Side-chain replacements in a nanobody against a putative pre-16S rRNA nuclease

The target is a putative pre-16S rRNA nuclease from Chthonomonas: MKILGLDVGEKTIGVAISDEEERWAFPVQTIVRQEGWRRDMAAIRALVASEKIGRIVVGLPLTLEGQKGVQAQKVEAFLQILRRNVRIPIEVLDERFTTLEAERVLRSLESDFRRRKEVVDANAACLILQTYLDRRQHK

The starting nanobody, numbered sequentially along its chain, is: EVQLVESGGGLVQTGDSLRLSCAASGSLSDSFGAAWFRQAPGKQRELVARVGLDGRTYYADFAKVRFTISRDTAKQTVYLQMSSLRPEDTAVYYCAVNDFFGQYWGQGTQVTVSS

Predicted starting complex, target first:
Amino acid sequence: MKILGLDVGEKTIGVAISDEEERWAFPVQTIVRQEGWRRDMAAIRALVASEKIGRIVVGLPLTLEGQKGVQAQKVEAFLQILRRNVRIPIEVLDERFTTLEAERVLRSLESDFRRRKEVVDANAACLILQTYLDRRQHK
Amino acid sequence: EVQLVESGGGLVQTGDSLRLSCAASGSLSDSFGAAWFRQAPGKQRELVARVGLDGRTYYADFAKVRFTISRDTAKQTVYLQMSSLRPEDTAVYYCAVNDFFGQYWGQGTQVTVSS
């Protein structure tokens, strides 16, 4: 089965999946978030079904002191809803490095490159998922 | 736009060492992850080694002792140092890179180890 990686932002959700052997991550798409949560959850459930996902990994951007800032609190609210909307295991990756690098890359883009912003979001999810896969295999 | 080019392959004898290189011709993001895969004739492609965005490394069991992955982020280059080569290491070796803009694969370099 495959693993789904999510990079949950305020306006978008970056999406990545693993291969069947759970070794390599691939960027898939970026979900544009809607008001409320129902359409976002429907999109995630559709991916879980169509890609035969057995596990979801969500990045949690903690502070350097390991504390939950505003961004982490928003991701935790998303996680509460997600746990009620899928029946597969959800794991959280305590990873701030990838989120900070994604934000740095986004700040360097000109405003007229919106399509590239969606690519960055999907690839950030891919890098988060790859970090999870690497760490899982090294334990 | 980004192209990966592997080099350093060739024909060697059992017990020899080789260093494979993989260079990007376009601009990668400042941070990137990379991996080496190999594919022997009639076999599935298999992971050899991986270096993550944070610099941590992972090796397949057959590679743990004999191979070392490294990267030079300033040169956008990934290396695989192979030592104590065996005939079963004969394969095409591919590099792969993940960054914030995409995933890239090289075209492969042949490594042949004679007995």

All structures and binding effects described here are computed, not measured.

Replacing the binder's aspartate 54 with serine gives a predicted loss of affinity. In the starting design, which is the first template, this CDR2 residue forms a salt bridge with the target's Arg135. Neutral serine cannot pair charges, which may explain the loss, but the variant cannot be placed reliably on the target.

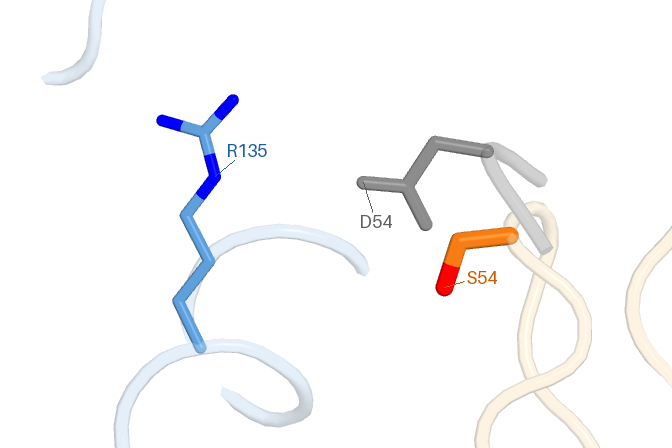
Aspartate 54 to serine beside target Arg135, with the old side chain gray, the new one orange and target residues blue. Throughout, dashed lines are the polar contacts of just the one model drawn; the description keeps to bonds found in a majority of the models.

For the variant combining asparagine 98 to histidine with glutamine 103 to phenylalanine, predicted affinity falls sharply. Both original CDR3 residues lie against the target's Trp24, and Gln103 also touches Phe26 and Pro27 and hydrogen-bonds to the Ala25 backbone. Phenylalanine cannot supply that side-chain bond, and two rings may crowd the site. No dependable binding geometry emerges.

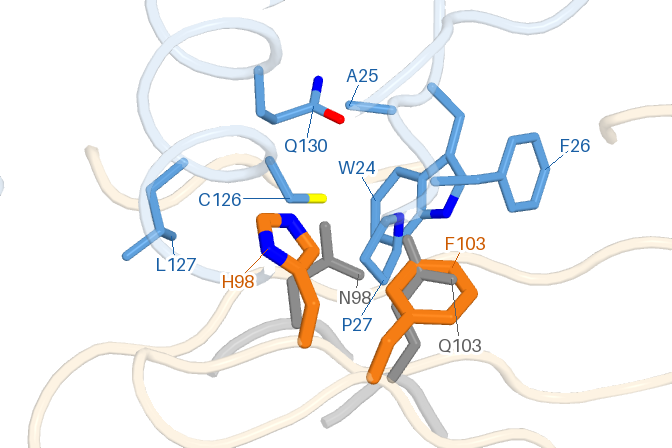
Asparagine 98 to histidine and glutamine 103 to phenylalanine near target Trp24, Ala25, Phe26 and Pro27.

With alanine 35 to aspartate and aspartate 54 to asparagine, modelled binding goes down steeply. Ala35, in CDR1, rests on the target's Trp24, where a carboxylate is probably unwelcome, while asparagine lacks the charge that paired with target Arg135. The variant's placement is uncertain, and either change could be responsible.

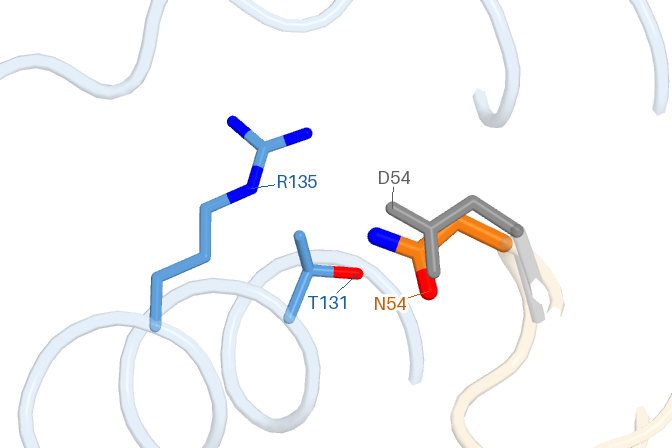
Aspartate 54 to asparagine near target Thr131 and Arg135, with the variant laid onto the template's pose.

The tyrosine 59 to asparagine variant has about the same predicted affinity as the template. This CDR2 tyrosine only grazes the target's His138, and asparagine makes no lasting contact, so the position appears peripheral. Binder Gln103 also loses contact with target Trp24, at no evident cost. The template is unchanged.

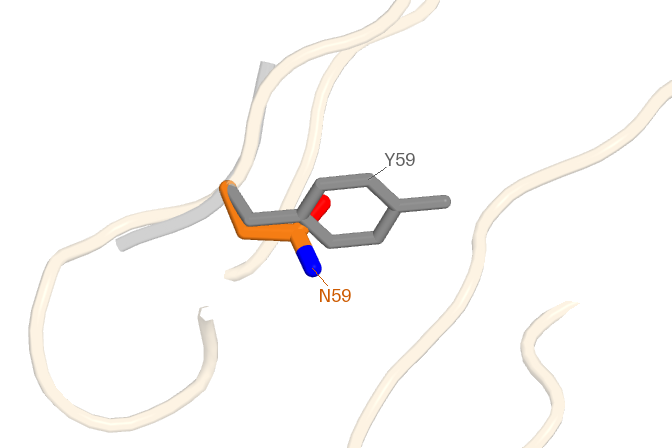
Tyrosine 59 to asparagine, with no target residue close enough to be drawn.

When asparagine 98 to histidine is paired with glutamine 103 to valine, computed affinity drops far below the template's. The complex is too uncertain to show what replaces the contacts along target Trp24 to Pro27. Valine is small, so bulk at position 103 cannot explain both histidine variants. The histidine itself, the missing glutamine hydrogen bond, or both may be the cause.

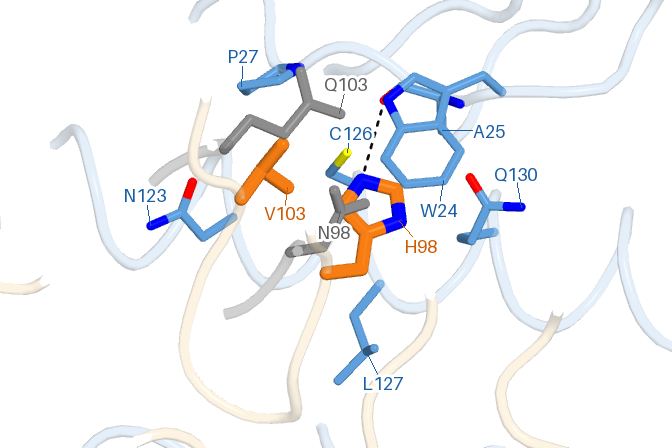
Asparagine 98 to histidine and glutamine 103 to valine near target Trp24, Ala25 and Pro27.

With alanine 34 to isoleucine and phenylalanine 101 to tyrosine, predicted binding goes up. The binder shifts on the target. Its Phe101 lay against Val105, Leu109, Arg116 and Val120, whereas Tyr101 meets Val119 and makes a backbone hydrogen bond to Asn123. Ile34 brushes target Trp24, where alanine had no regular contact.

Binder Phe32 now settles against target Cys126, Leu127 and Gln130, while binder Asp30 gives up its salt bridge to Arg104. The new seating may matter more than either side chain alone. Both replacements enter the template.

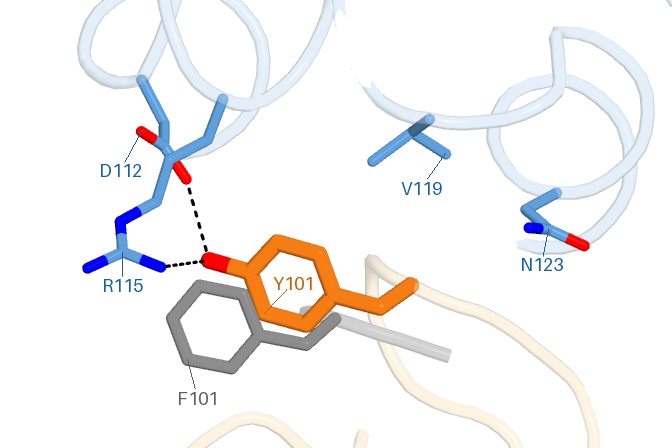
Phenylalanine 101 to tyrosine near target Arg115, Val119 and Asn123, with the old binder laid onto the new pose.

Arginine 56 to serine leaves predicted affinity about level. The CDR2 arginine leans on the target's His138, and serine just reaches Asp134. A long, positive side chain seems dispensable here, though the template keeps it.

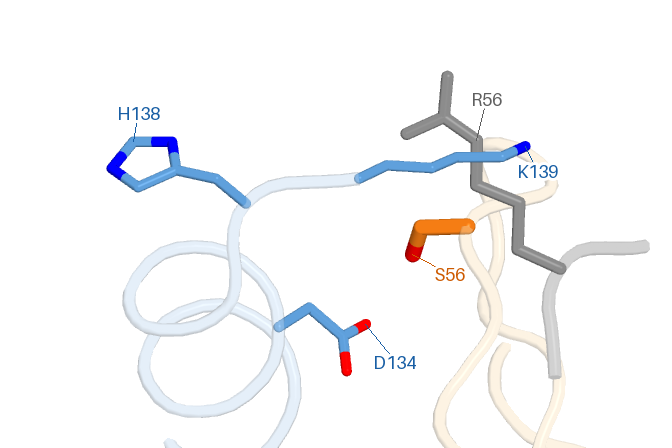
Arginine 56 to serine near target Asp134, His138 and Lys139.

For the variant with alanine 35 to valine and tyrosine 58 to phenylalanine, modelled affinity falls. Valine still touches the target's Trp24. Phenylalanine, in CDR2, keeps the tyrosine's contact with target Arg23 but loses Gln137. The missing hydroxyl or the added bulk at position 35 could be the cost, and a new salt bridge from binder Asp30 to target Arg115 does not make up for it.

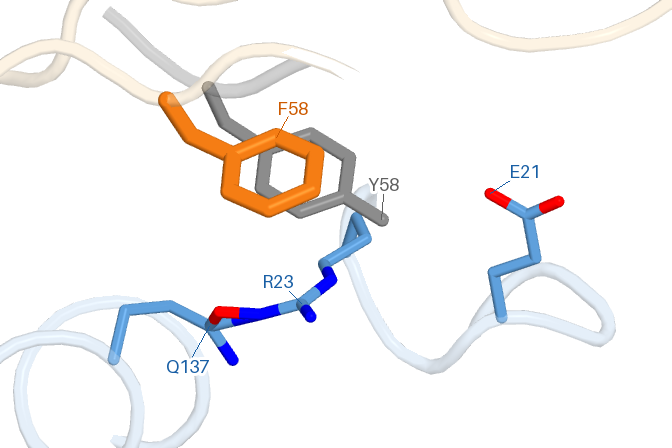
Tyrosine 58 to phenylalanine near target Glu21, Arg23 and Gln137.

With leucine 53 to alanine, computed binding scarcely moves. The CDR2 leucine touches the target's Val105, and the shorter alanine has no persistent partner. That hydrophobic contact apparently contributes little in this template, which stays as it is.

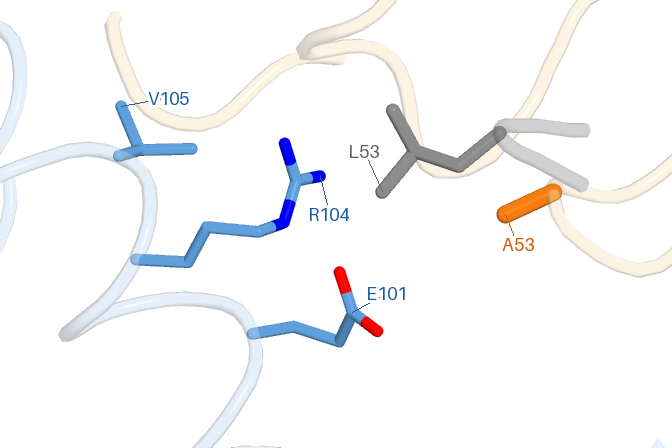
Leucine 53 to alanine near target Glu101, Arg104 and Val105.

Aspartate 54 to methionine with asparagine 98 to phenylalanine brings a large predicted loss. Since the shift, Asp54 has no stable target contact, whereas Asn98 lies on target Trp24 and hydrogen-bonds to the Ala25 backbone. Losing that small polar amide is the likelier cause, although the variant yields no trustworthy arrangement to inspect.

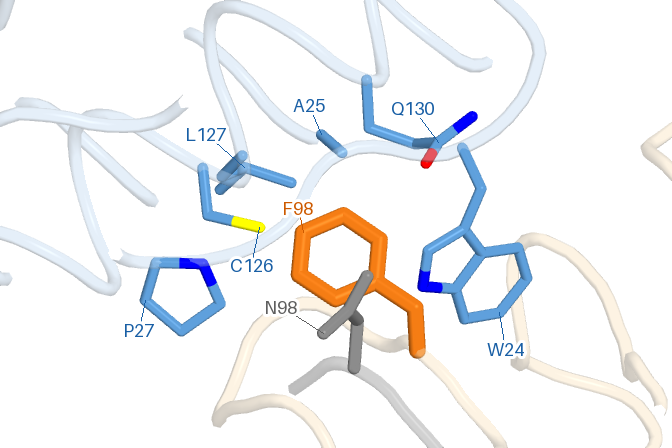
Asparagine 98 to phenylalanine near target Trp24, Ala25, Cys126 and Gln130.

For serine 29 to isoleucine with phenylalanine 32 to leucine, both in CDR1, expected affinity falls a long way. Position 29 stays clear of the target before and after. Phe32 spans the target's Cys126, Leu127 and Gln130, but leucine reaches only Leu127. This helical face seems to need the breadth of a ring, though position 29 could also affect loop shape.

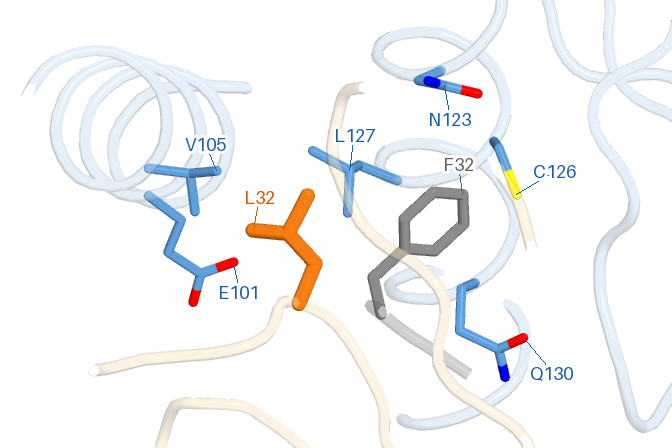
Phenylalanine 32 to leucine near target Cys126, Leu127 and Gln130.

With phenylalanine 32 to serine and alanine 35 to tyrosine, predicted binding goes down heavily. Serine removes the ring from the same target helix, and tyrosine puts a bulky group where a methyl met target Trp24. Either could be disruptive, and the modelled complex is too doubtful to tell.

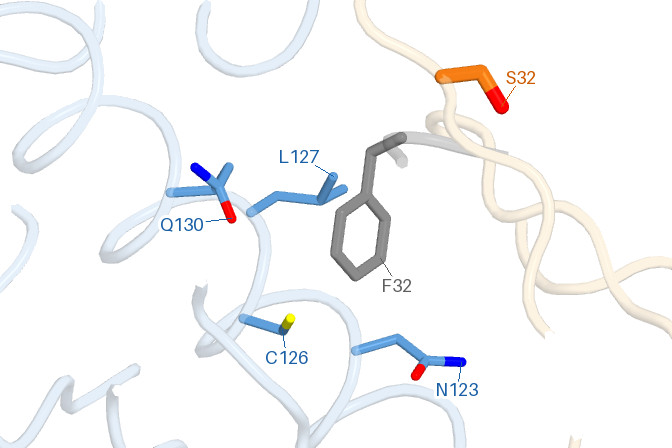
Phenylalanine 32 to serine near target Asn123, Cys126, Leu127 and Gln130.

The phenylalanine 100 to valine variant shows a predicted gain in affinity. The CDR3 ring lay against the target's Leu127, while valine instead makes a backbone hydrogen bond to Asn123. A smaller side chain may let the main chain approach the helix more closely. Although binder Trp105 loses contact with target Phe26, the variant becomes the template.

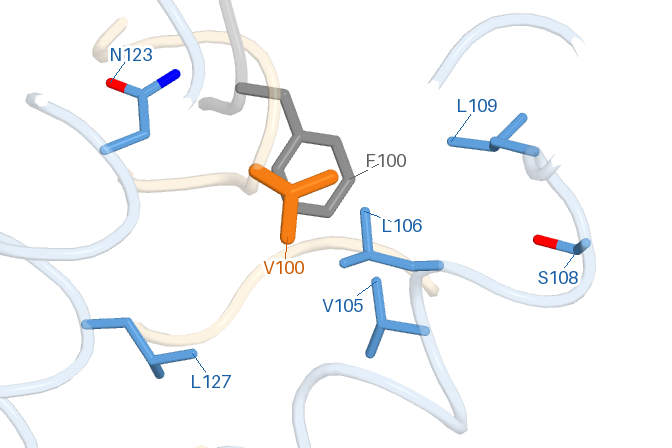
Phenylalanine 100 to valine near target Val105, Leu109, Asn123 and Leu127.

For arginine 56 to serine with threonine 57 to isoleucine, computed affinity rises. Ser56 only skims the target's Asp134 and His138, but position 57 goes from a faint contact with Gln137 to a backbone hydrogen bond. Binder Asp54 gains a hydrogen bond to target His138, despite nearing the like-charged Asp134, and binder Asp30 pairs with Arg115.

Ser56 alone made little difference in the previous template, so isoleucine may be the contributor, perhaps by positioning the CDR2 backbone. Both replacements are carried forward.

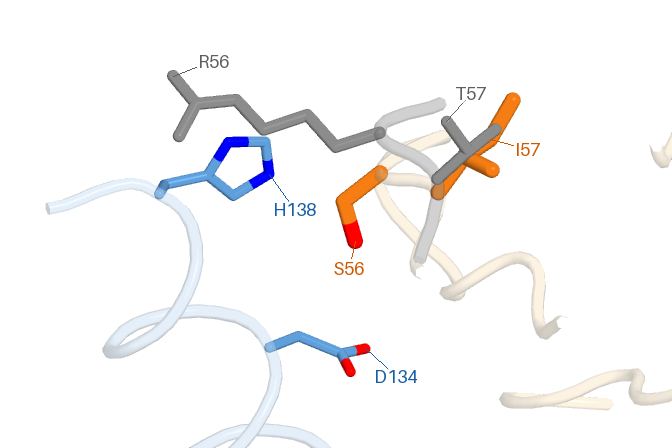
Arginine 56 to serine and threonine 57 to isoleucine near target Asp134 and His138.

With isoleucine 57 to serine and asparagine 98 to phenylalanine, modelled binding goes down markedly. Ser57 loses the backbone bond to the target's Gln137. Phe98 touches target Trp24 and Cys126 but forfeits the asparagine's hydrogen bonds to Ala25 and Gln130. New bonds from binder Tyr58 and Tyr59 do not compensate, and the two replacements cannot be weighed separately.

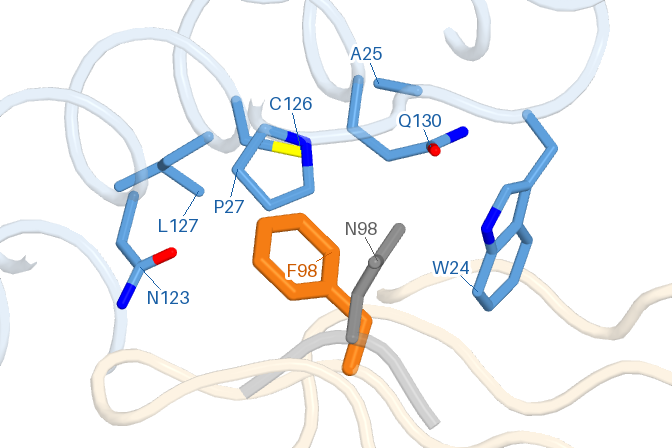
Asparagine 98 to phenylalanine near target Trp24, Ala25, Cys126 and Gln130.

Glycine 33 to alanine with leucine 53 to serine gives a predicted loss. Ala33, in CDR1, presses on the target's Trp24 and Gln130, where glycine just brushed Trp24. Leu53, which by now covers target Glu101, Ala102 and Val105, gives way to a serine hydrogen-bonded to Asp134, and binder Asp30 loses its salt bridge. Since alanine was tolerated at position 53 earlier, the cost may reflect a rearranged loop or the leucine's broader contact in this template.

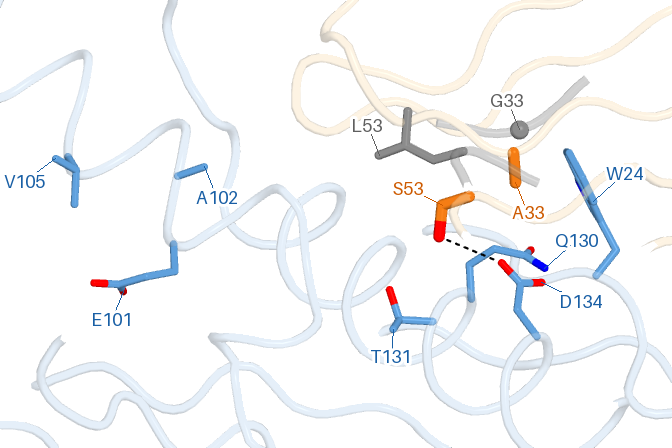
Glycine 33 to alanine and leucine 53 to serine near target Trp24, Val105, Gln130 and Asp134.

For aspartate 30 to glycine with glycine 33 to alanine, predicted affinity stays roughly level. Gly30 trades the salt bridge to the target's Arg115 for a slight touch on Val105, and Ala33 again meets Trp24 and Gln130. The effects may be small or may cancel. Alanine's tolerance here points toward Ser53 in the preceding loss. Neither replacement is kept.

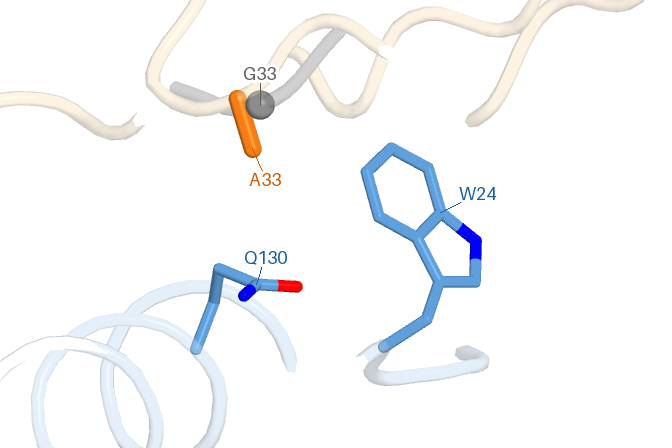
Glycine 33 to alanine near target Trp24 and Gln130.

The best design carries alanine 34 to isoleucine, arginine 56 to serine, threonine 57 to isoleucine, phenylalanine 100 to valine and phenylalanine 101 to tyrosine. It is predicted to bind far better than the starting nanobody, with moderate confidence in its interface.

Its sequence is: EVQLVESGGGLVQTGDSLRLSCAASGSLSDSFGIAWFRQAPGKQRELVARVGLDGSIYYADFAKVRFTISRDTAKQTVYLQMSSLRPEDTAVYYCAVNDVYGQYWGQGTQVTVSS

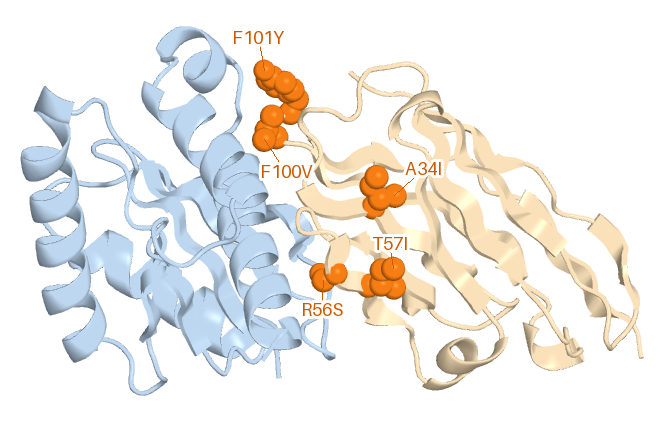
The final complex, with the target pale blue, the binder pale orange and side chains that differ from the start as orange spheres.

The predictions favor a binder that surrounds the target's Trp24 and covers the neighboring helices. Binder Ala35, Phe37, Arg50 and Asn98 enclose that tryptophan, with Arg50 also forming a salt bridge to target Asp134. Amides at binder positions 98 and 103 suit the target's Ala25 backbone, and an aromatic ring at 32 suits Cys126, Leu127 and Gln130. Compact Val100 and aromatic Tyr101 meet target Val119, with the tyrosine's backbone bonding to Asn123. In CDR2, the models favor isoleucine at 57, whose backbone bonds to target Gln137, and retaining Leu53, Asp54 and Tyr58. Binder positions 56 and 59 appear permissive.

The changes to avoid are rings at binder position 98, loss of the amide at 103, larger or charged residues at 35, and smaller residues at 32. Each accompanies weaker predicted binding, though always alongside a second replacement, so its individual cost remains an inference.